# Replacements in a minibinder against a Reinekea acyl carrier protein phosphodiesterase

Target, acyl carrier protein phosphodiesterase from Reinekea: MNFLGHCLFSDDTPAALAGSLWPDFARRPAEGTCSASFFSHFDRHQYIDRLTDNSEILLPVREQLRPVFRKTTPVIIDMMLDHHIAIHWRNYHSLPLEQFSNAAYAKIAAFDELPAPERLQRTLSSMMQYDWFVGYRSRKGIHNALLGVARRVRFQNPIEQNAPLAIDWTYDFESTLDQYIDMLRSHI

Starting binder, 64 residues: MRSVDDLSDEDLRAFLDELFQAAMAAAFGDPVSFDDLVDDVVDYFSDKGLDYSSDDIRSLLPDD

Structure prediction before any mutation:
């Protein structure tokens, strides 16, 4: 999952939300430096990523993508999940997405148990200014992000010419992605 | 480092995740400069215990 998915599965506090994103920006802090809530959500992020990569529920999705996306398949599935969550947001949360996202950004910014890494501060500022979570709903936004990945690597990769297919497969696998999210909600 | 084939599957995943963050920023109107992208990838790998040089990371990116 990407940032929206990890925030959806977080408790609604600064420590929980900051912990849920922290693994993408820094290593695990030393024991005793942060609250139990921060560490449990740091570890939950890692657990969710392992489940997403290994769940049998997503096996049909992996089998469909792997011949086309090869080694990039896990990154494409992460994008598909966050795009699906944003489109079908009302299935998963009672607040409108814009209200949830603004509250989540503000809580991550309010986290004060550790200094935020410079990359996290920069990313969070961009997320707040441009409302990335609402942007995850946009087909055009996701397509441009995929093109941006494809154009930032020197090696041959399948993403640029197949980006529309990845997005259309998000819709074709709607029930499978929903089943996976419901499984996560019962285990978290 | 001379090619992506020198990366393990885990390291390749980490590299693509960082590129996706930069691509998201650019897609929403806040592009990261080429030099900042190199530094971000080096720092992200260092946080994972991976010691790649700036020159190694530049070799994986298109020419500026």
């Amino acid at each position: 999952m990407n940032f929206l998915g990890h925030c959806l599965f977080s408790d609604d506090t600064p420590a929980a939300l900051a912990g849920s994103l922290w693994p993408d920006f820094a290593r695990r802090p030393a024991e005793g430096t942060c609250s139990a809530s921060f560490f449990s959500h740091f570890d939950r992020h890692q657990y969710i990523d392992r489940l997403t990569d290994n769940s049998e529920i997503l096996l049909p999705v992996r089998e469909q993508l792997r011949p086309v996306f090869r080694k990039t398949t896990p990154v494409i599935i992460d994008m598909m999940l966050d795009h699906h969550i944003a489109i079908h947001w009302r299935n998963y949360h009672s607040l409108p997405l814009e209200q949830f996202s603004n509250a989540a950004y503000a809580k991550i910014a309010a986290f004060d148990e550790l200094p935020a890494p410079e990359r996290l501060q920069r990313t969070l500022s961009s997320m707040m200014q441009y409302d990335w979570f609402v942007g995850y709903r946009s087909r055009k936004g996701i397509h441009n992000a995929l093109l941006g990945v494809a154009r930032r690597v020197r090696f041959q990769n399948p993403i640029e010419q197949n980006a529309p297919l990845a997005i259309d497969w998000t819709y074709d696998f709607e029930s499978t992605l929903d089943q996976y999210i419901d499984m996560l909600r019962s285990h978290i | 480092m001379r090619s992506v084939d020198d990366l393990s599957d885990e390291d390749l995943r980490a590299f693509l995740d960082e590129l996706f963050q930069a691509a998201m920023a650019a897609a929403f109107g806040d592009p990261v400069s080429f030099d900042d992208l190199v530094d971000d990838v080096v720092d992200y790998f260092s946080d994972k215990g991976l010691d790649y040089s700036s020159d190694d990371i530049r070799s994986l990116l298109p020419d500026d």

The site on the target was largely helical. It combined nonpolar residues (Val75, Met79, Val149), aromatics (Phe3, Tyr130, Trp132, Tyr136) and charges (Asp24, Asp78, Arg119, Arg122) with a loop running from Val153 to Phe155. The binder laid its second helix across this surface, flanked by its third helix and C-terminal tail.

All structures and effects on binding described here were computed, with outcomes judged by an interface score rather than measured. Each variant was built on, and compared with, the best design so far, called the template.

## Asp30→Phe/Leu37→Asp/Pro62→Glu

Binder Asp30 hydrogen-bonded to target Ser126 and touched Tyr130, Leu37 grazed target Arg152, and Pro62 rested on target Arg152 and Val153. The variant was far inferior by the score and could not be placed reliably. Losing the hydrogen bond or putting charge at the formerly nonpolar position 37 may have contributed.

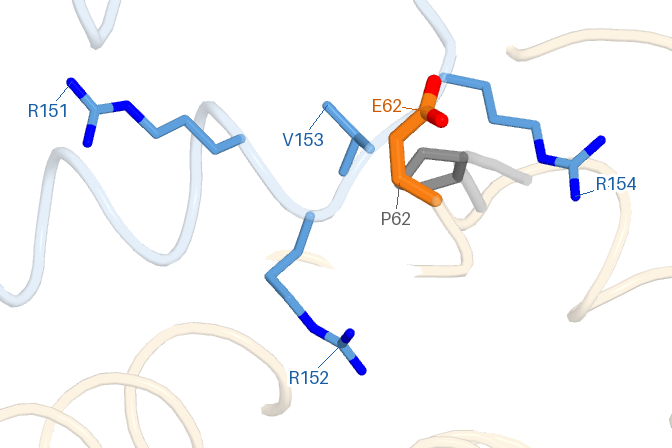
Pro62→Glu beside target Arg151 to Arg154, with the old side chain gray, the new one orange and target residues blue. In every panel, a dashed line is a polar contact in that particular model; the discussion ignores those that don't recur across predictions.

## Leu12→Val/Glu18→His/Asp63→Tyr

Binder Leu12 lay against target Lys71 and Phe155, while Glu18 and Asp63 formed salt bridges with target Arg119 and Arg154, respectively. These replacements were predicted to weaken binding, and the binder's position became uncertain. Shorter nonpolar reach and lost charge pairing could not be told apart as causes.

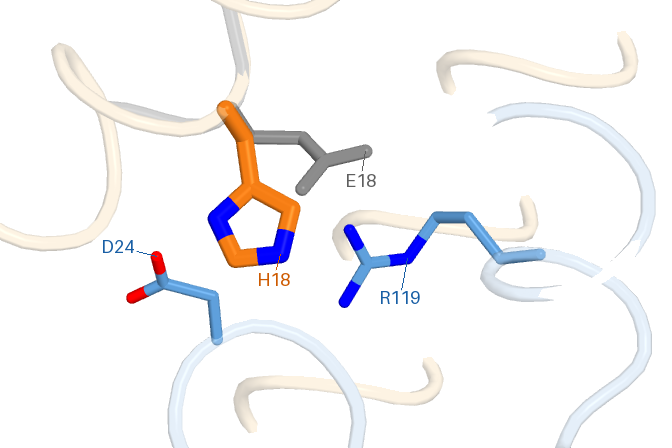
Glu18→His with target Asp24 and Arg119.

## Ser46→Glu/Ser59→Pro/Leu61→Val

All three binder residues made backbone hydrogen bonds, Ser46 to target Arg27 and the others to target Arg154. Predicted binding was essentially unchanged, so the template stayed. The bonds survived, probably because main-chain contacts depend little on the side chain.

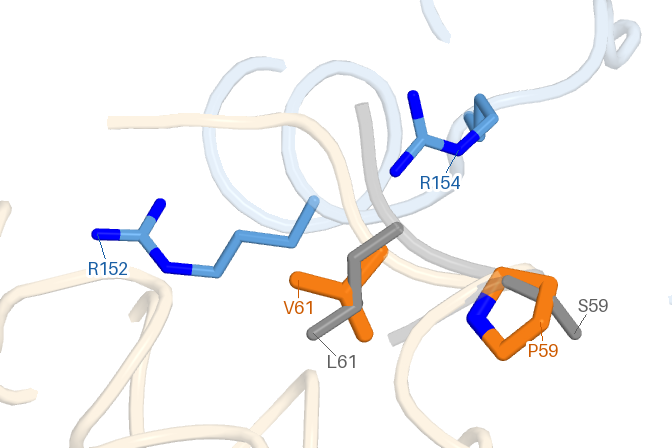
Leu61→Val and Ser59→Pro near target Arg152 and Arg154.

## Phe28→Tyr/Gly29→Pro/Tyr44→Asn

Binder Phe28 nestled among target Tyr130, Trp132 and Gly135, the Gly29 backbone bonded to target Tyr130, and Tyr44 touched target Asp24. Binding was predicted to weaken greatly, with no dependable placement. Proline restricts the backbone far more than glycine and may have distorted the turn after the second helix.

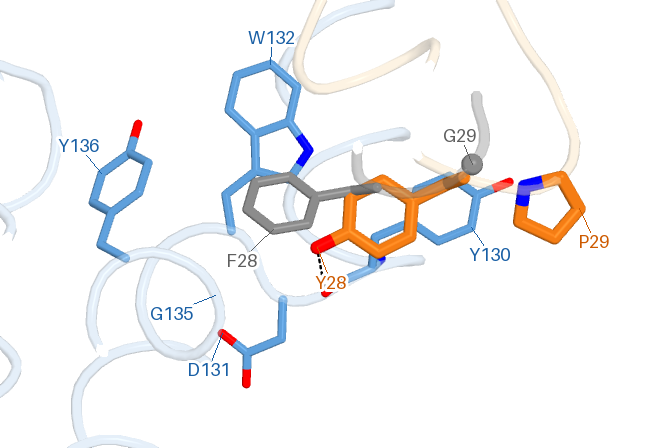
Phe28→Tyr and Gly29→Pro near target Tyr130, Trp132 and Tyr136.

## Leu16→Lys/Ala22→Gly/Phe28→Met

Binder Leu16 contacted target Thr72 and Val75, Ala22 brushed target Arg152, and Phe28 occupied the target's aromatic patch. By the score, this variant was much inferior, and its binding mode was unresolved. Each replacement had a plausible cost: charge against a valine, helix-destabilizing glycine, and loss of a ring.

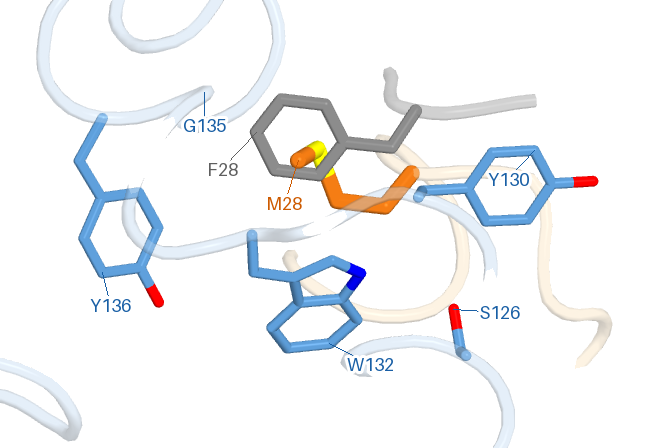
Phe28→Met among target Tyr130, Trp132, Gly135 and Tyr136.

## Arg13→Met/Ala22→Gly/Asp40→Asn

Binder Arg13 paired with target Asp53 and Asp78 and touched Pro74. Ala22 skimmed target Arg152, and Asp40 lay along target Arg119 while pairing with Arg122. A large weakening of binding was predicted, without a trustworthy complex. Removing complementary charges while loosening the helix may have been too costly.

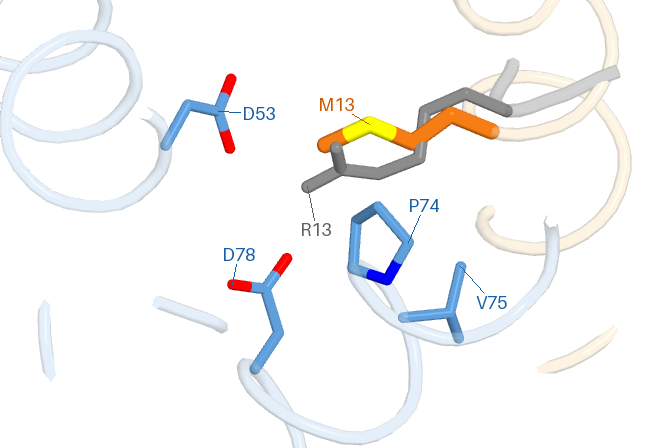
Arg13→Met near target Asp53, Pro74, Val75 and Asp78.

## Phe20→Arg/Asp40→Asn/Leu60→Phe

Binder Phe20 sat against target Asn2, Met79 and Val149, Asp40 paired with target Arg122, and Leu60 shared a main-chain hydrogen bond with target Arg154. The variant proved inferior by the score. No reliable arrangement emerged, leaving the cause open, although neutral Asn40 could not have kept the salt bridge.

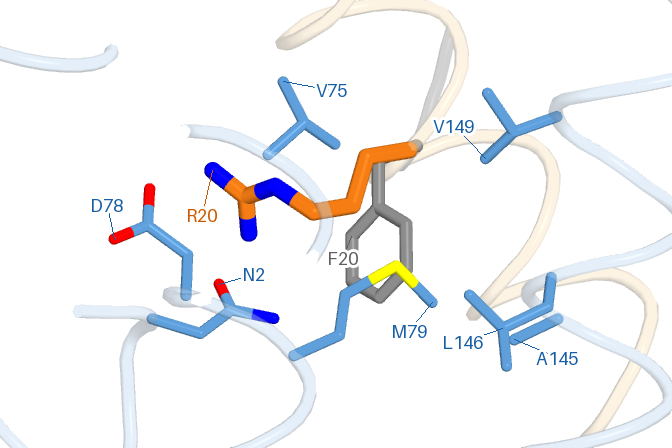
Phe20→Arg near target Asn2, Asp78, Met79 and Val149.

## Val4→Leu/Leu19→Asp/Leu60→Trp

Binder Val4 touched target Phe155, Leu19 leaned on target Arg152, and the Leu60 backbone bonded to target Arg154. Predicted binding weakened sharply, and the fit was left undefined. Aspartate favors helices poorly and is costly to bury, which made position 19 one suspect.

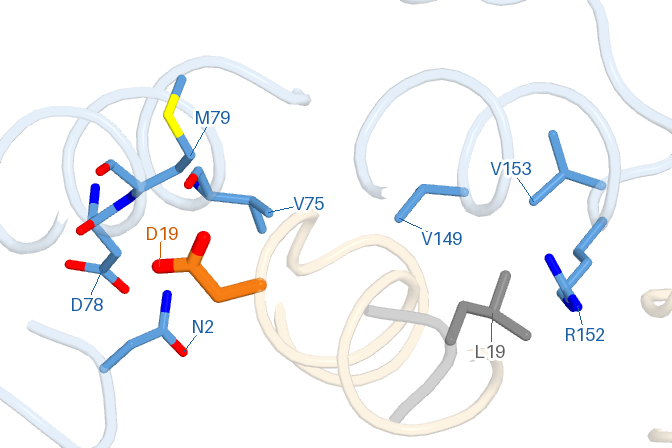
Leu19→Asp, laid onto the earlier design's pose, near target Val149, Arg152 and Val153.

## Pro62→Lys

Binder Pro62 rested on target Arg152 and Val153. This replacement was predicted to strengthen binding, and the variant became the template.

Lys62 kept those contacts, reached target Arg154 and made a main-chain hydrogen bond with Arg152. Elsewhere, binder Asp5 paired with target Lys71 and Leu19 met target Val149, while Ser59 and Asp63 lost their bonds to target Arg154. Unlike proline, lysine has a backbone NH, which may explain its success beside so many arginines. Glutamate has one too, but had been tried only alongside other replacements.

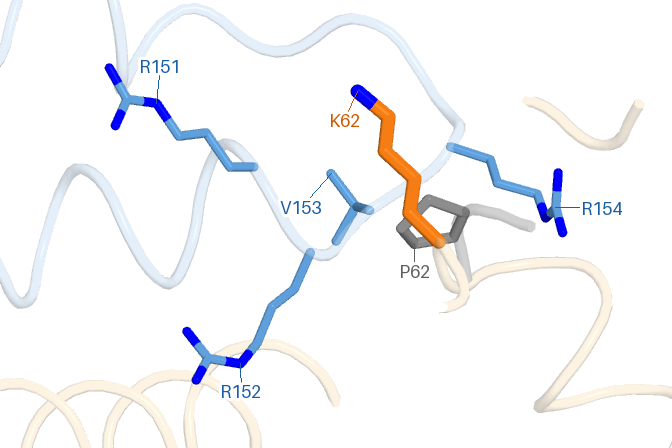
Pro62→Lys alongside target Arg151 to Arg154.

## Phe15→His/Ala25→Ile/Arg58→Met

Binder Phe15 lay against target Val153 and Phe155, Ala25 faced target Trp132, and Arg58 only grazed target Arg154. The score rated the variant far inferior, and its placement was doubtful. Histidine may have been too polar for its neighbors, or branched isoleucine too bulky.

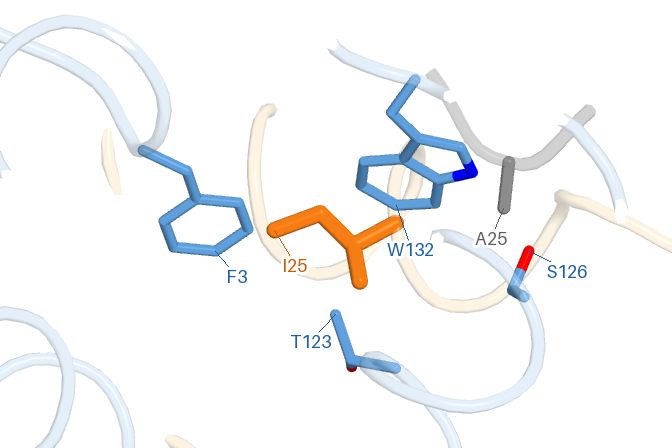
Ala25→Ile, laid onto the earlier design's pose, near target Phe3, Thr123, Ser126 and Trp132.

## Asp47→Ser

Binder Asp47 touched target Ala26 and Arg27, with a backbone hydrogen bond to the latter. The variant was comparable by the score and was not adopted. Ser47 kept only the Ala26 contact. Binder Lys48 gained a bond to the target Pro23 backbone and Phe20 reached target Leu146, perhaps offsetting losses at target Arg27, Lys71 and Trp132.

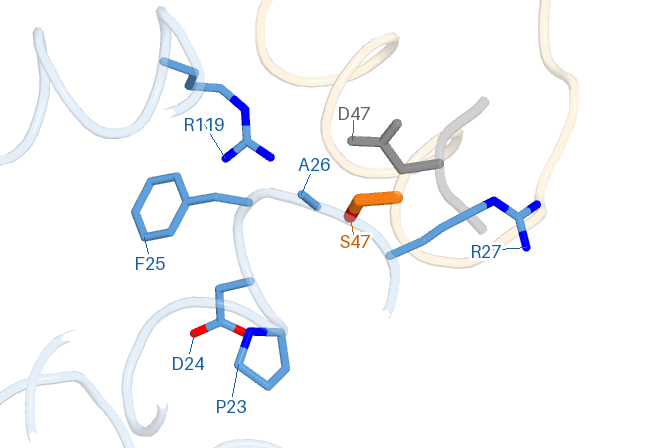
Asp47→Ser beside target Phe25, Ala26 and Arg27.

## Arg13→Tyr/Asp47→Ser/Asp64→Gln

Binder Arg13 paired with target Asp53 and Asp78 beside Pro74, Asp47 contacted target Ala26 and Arg27, and Asp64 had no persistent partner. The combination was superior by the score and became the template.

Tyr13 spread over target Pro74, Val75 and Asp78 and hydrogen-bonded to Asp78. Ser47 touched target Phe25 and Ala26, while Gln64 remained free. A ring with a hydroxyl plausibly suited this partly nonpolar, partly acidic patch. Ser47 alone had been neutral, but tyrosine's contribution was not isolated.

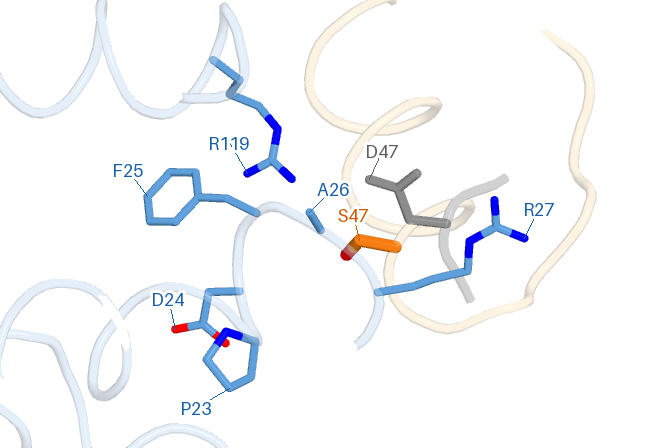
Asp47→Ser with target Pro23 to Arg27.

## Asp17→Ser/Ser47→Asp/Lys62→Pro

Binder Asp17 sat near the like charges of target Asp24 and Asp78, Ser47 touched target Phe25 and Ala26, and Lys62 ran along target Arg152 to Arg154. Together the replacements were predicted to weaken binding greatly.

Ser17 just reached target Val75, Asp47 regained its backbone bond to target Arg27, and Pro62 lacked the main-chain bond to target Arg152. Given the earlier single replacements, restoring proline probably contributed, and any relief of repulsion at position 17 did not compensate.

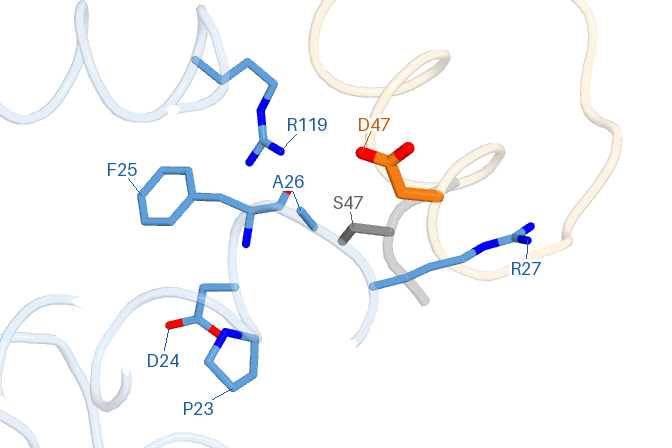
Ser47→Asp near target Phe25, Ala26 and Arg27.

## Leu61→Trp

Binder Leu61 made a backbone hydrogen bond to target Arg154. Tryptophan here was far inferior by the score. It kept that bond and added contact with target Arg152, but binder Tyr13 lost packing against target Asp78, and Asp43 lost its salt bridge to target Arg119. Since valine had been tolerated in an earlier variant, the bulky ring may have shifted the binder.

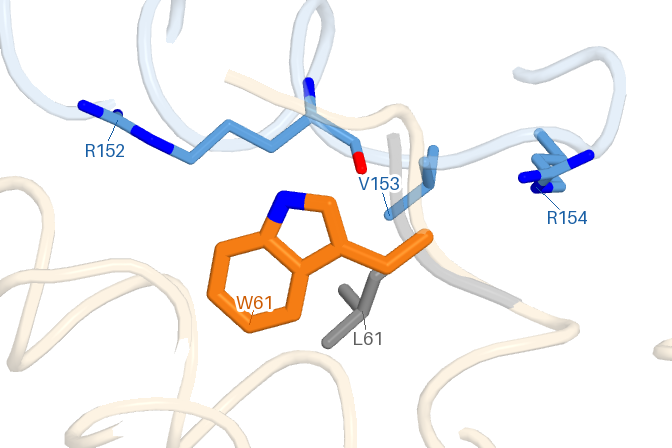
Leu61→Trp beside target Arg152, Val153 and Arg154.

## Gln21→Phe/Gly29→Phe/Asp40→Gln

Binder Gln21 touched target Phe3, the Gly29 backbone had bonded to target Tyr130, and Asp40 engaged target Arg119 and Arg122. Much weaker binding was predicted.

Phe21 contacted target Phe3, Thr123 and Trp132, and Phe29 covered target Ser126, Tyr130 and Trp132. However, the backbone bond at position 29 and the Arg122 salt bridge disappeared, as did binder Asp30's contacts. The added packing apparently could not repay these losses.

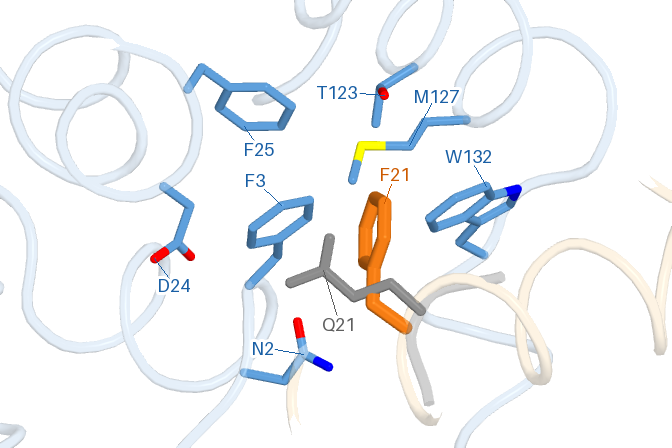
Gln21→Phe near target Phe3, Thr123, Met127 and Trp132.

## Tyr13→Asn/Glu18→Lys/Asp30→Gln

Binder Tyr13 covered target Pro74, Val75 and Asp78, Glu18 paired with target Arg119, and Asp30 hydrogen-bonded to target Ser126. The score marked this variant as inferior. Asn13 touched only Pro74, Lys18 brought positive charge near Arg119, and Gln30 contacted target Ser126 and Tyr130 without the hydrogen bond. Any of these could have contributed.

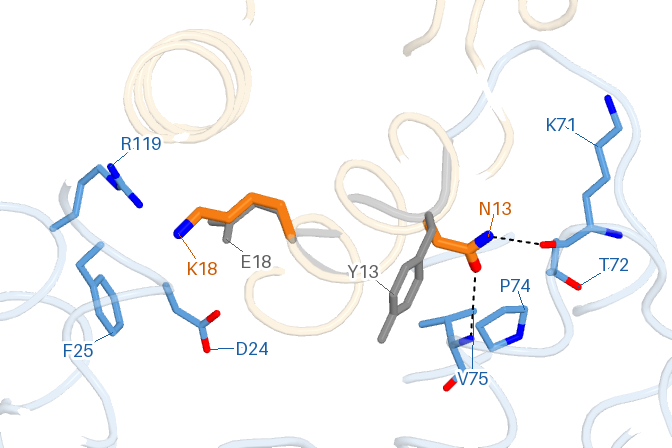
Tyr13→Asn and Glu18→Lys with target Pro74, Val75 and Arg119.

## Tyr52→Phe

Binder Tyr52, in a loop, made no lasting contact with the target. Removing its hydroxyl was predicted to weaken binding. Phe52 made no lasting contact either, so the interface offered no explanation.

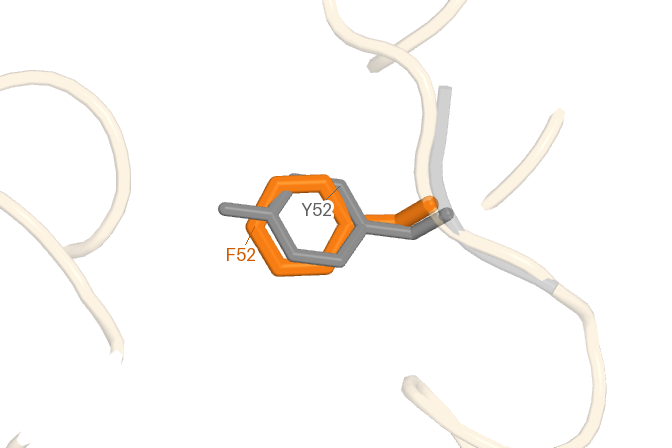
Tyr52→Phe, with no target residue close enough to be drawn.

## Glu18→Ile/Phe20→Arg/Tyr52→Phe

Binder Glu18 paired with target Arg119, Phe20 lay among target Met79, Ala145, Leu146 and Val149, and Tyr52 had no steady partner. This variant was superior by the score and became the template.

Ile18 only brushed Arg119, Arg20 hydrogen-bonded to target Asn2 while lying against Asn2 and Met79, and Phe52 stayed clear. Binder Phe28 also reached target Tyr136, and Leu19 shifted from target Val149 to Arg152. Arginine's long chain and polar tip may have suited this mixed surface. Yet Arg20 had appeared in an inferior variant, and Phe52 alone had been inferior, so the gain belonged to the combination.

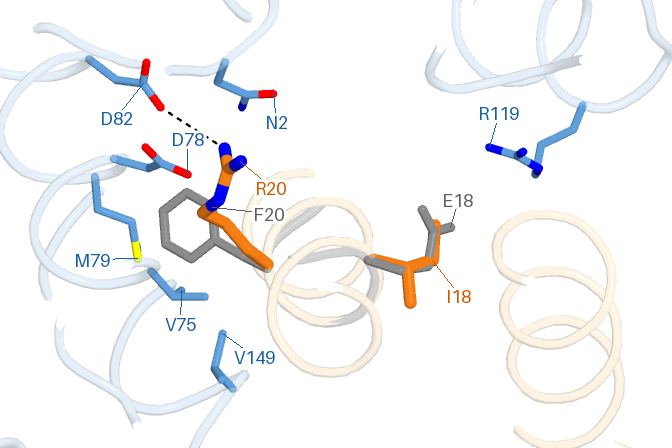
Phe20→Arg and Glu18→Ile with target Asn2, Met79, Arg119 and Val149.

## The final design and what the target wants

That last template was the overall best: MRSVDDLSDEDLYAFLDILRQAAMAAAFGDPVSFDDLVDDVVDYFSSKGLDFSSDDIRSLLKDQ

It carried Arg13→Tyr/Glu18→Ile/Phe20→Arg/Asp47→Ser/Tyr52→Phe/Pro62→Lys/Asp64→Gln. It was far superior to the start by the score, and its interface was predicted with confidence.

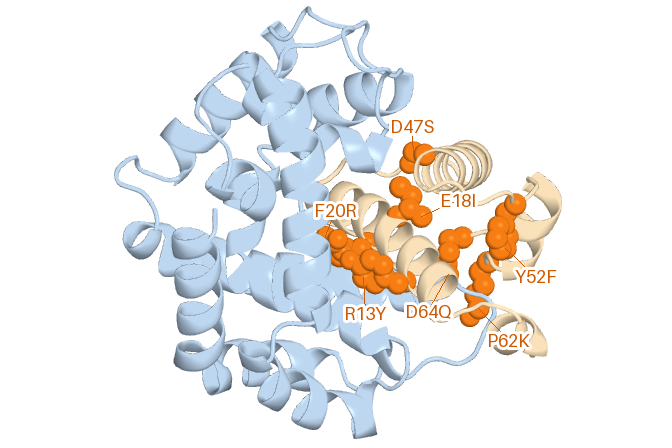
The final complex, with the target pale blue, the binder pale orange and side chains that differ from the start as orange spheres.

The predictions favored a largely nonpolar face on the binder's second helix: Leu12 and Phe15 against target Phe155, Leu16 against target Val75, and Met24 and Phe28 against target Tyr136. Small alanines at binder positions 23, 25 and 27 fitted close to the target. Side chains combining nonpolar surface with a polar tip appeared suited to binder positions 13 (tyrosine, toward target Asp78) and 20 (arginine, toward target Asn2).

Around this face, the predictions favored keeping binder Asp30 at target Ser126, and Asp40 and Asp43 at target Arg122 and Arg119, whereas the salt bridge from binder position 18 was dispensable. Binder positions 60 to 62 held target Arg152 and Arg154 through the main chain, with lysine preferred to proline at 62.

The clearest things to avoid, by these predictions, were tryptophan at binder position 61 and Tyr52→Phe on its own. Charge at 16 or 19, glycine at 22, and replacement of Phe28, Gly29 or Asp40 occurred only in inferior variants, but always with other replacements, so those warnings were less certain.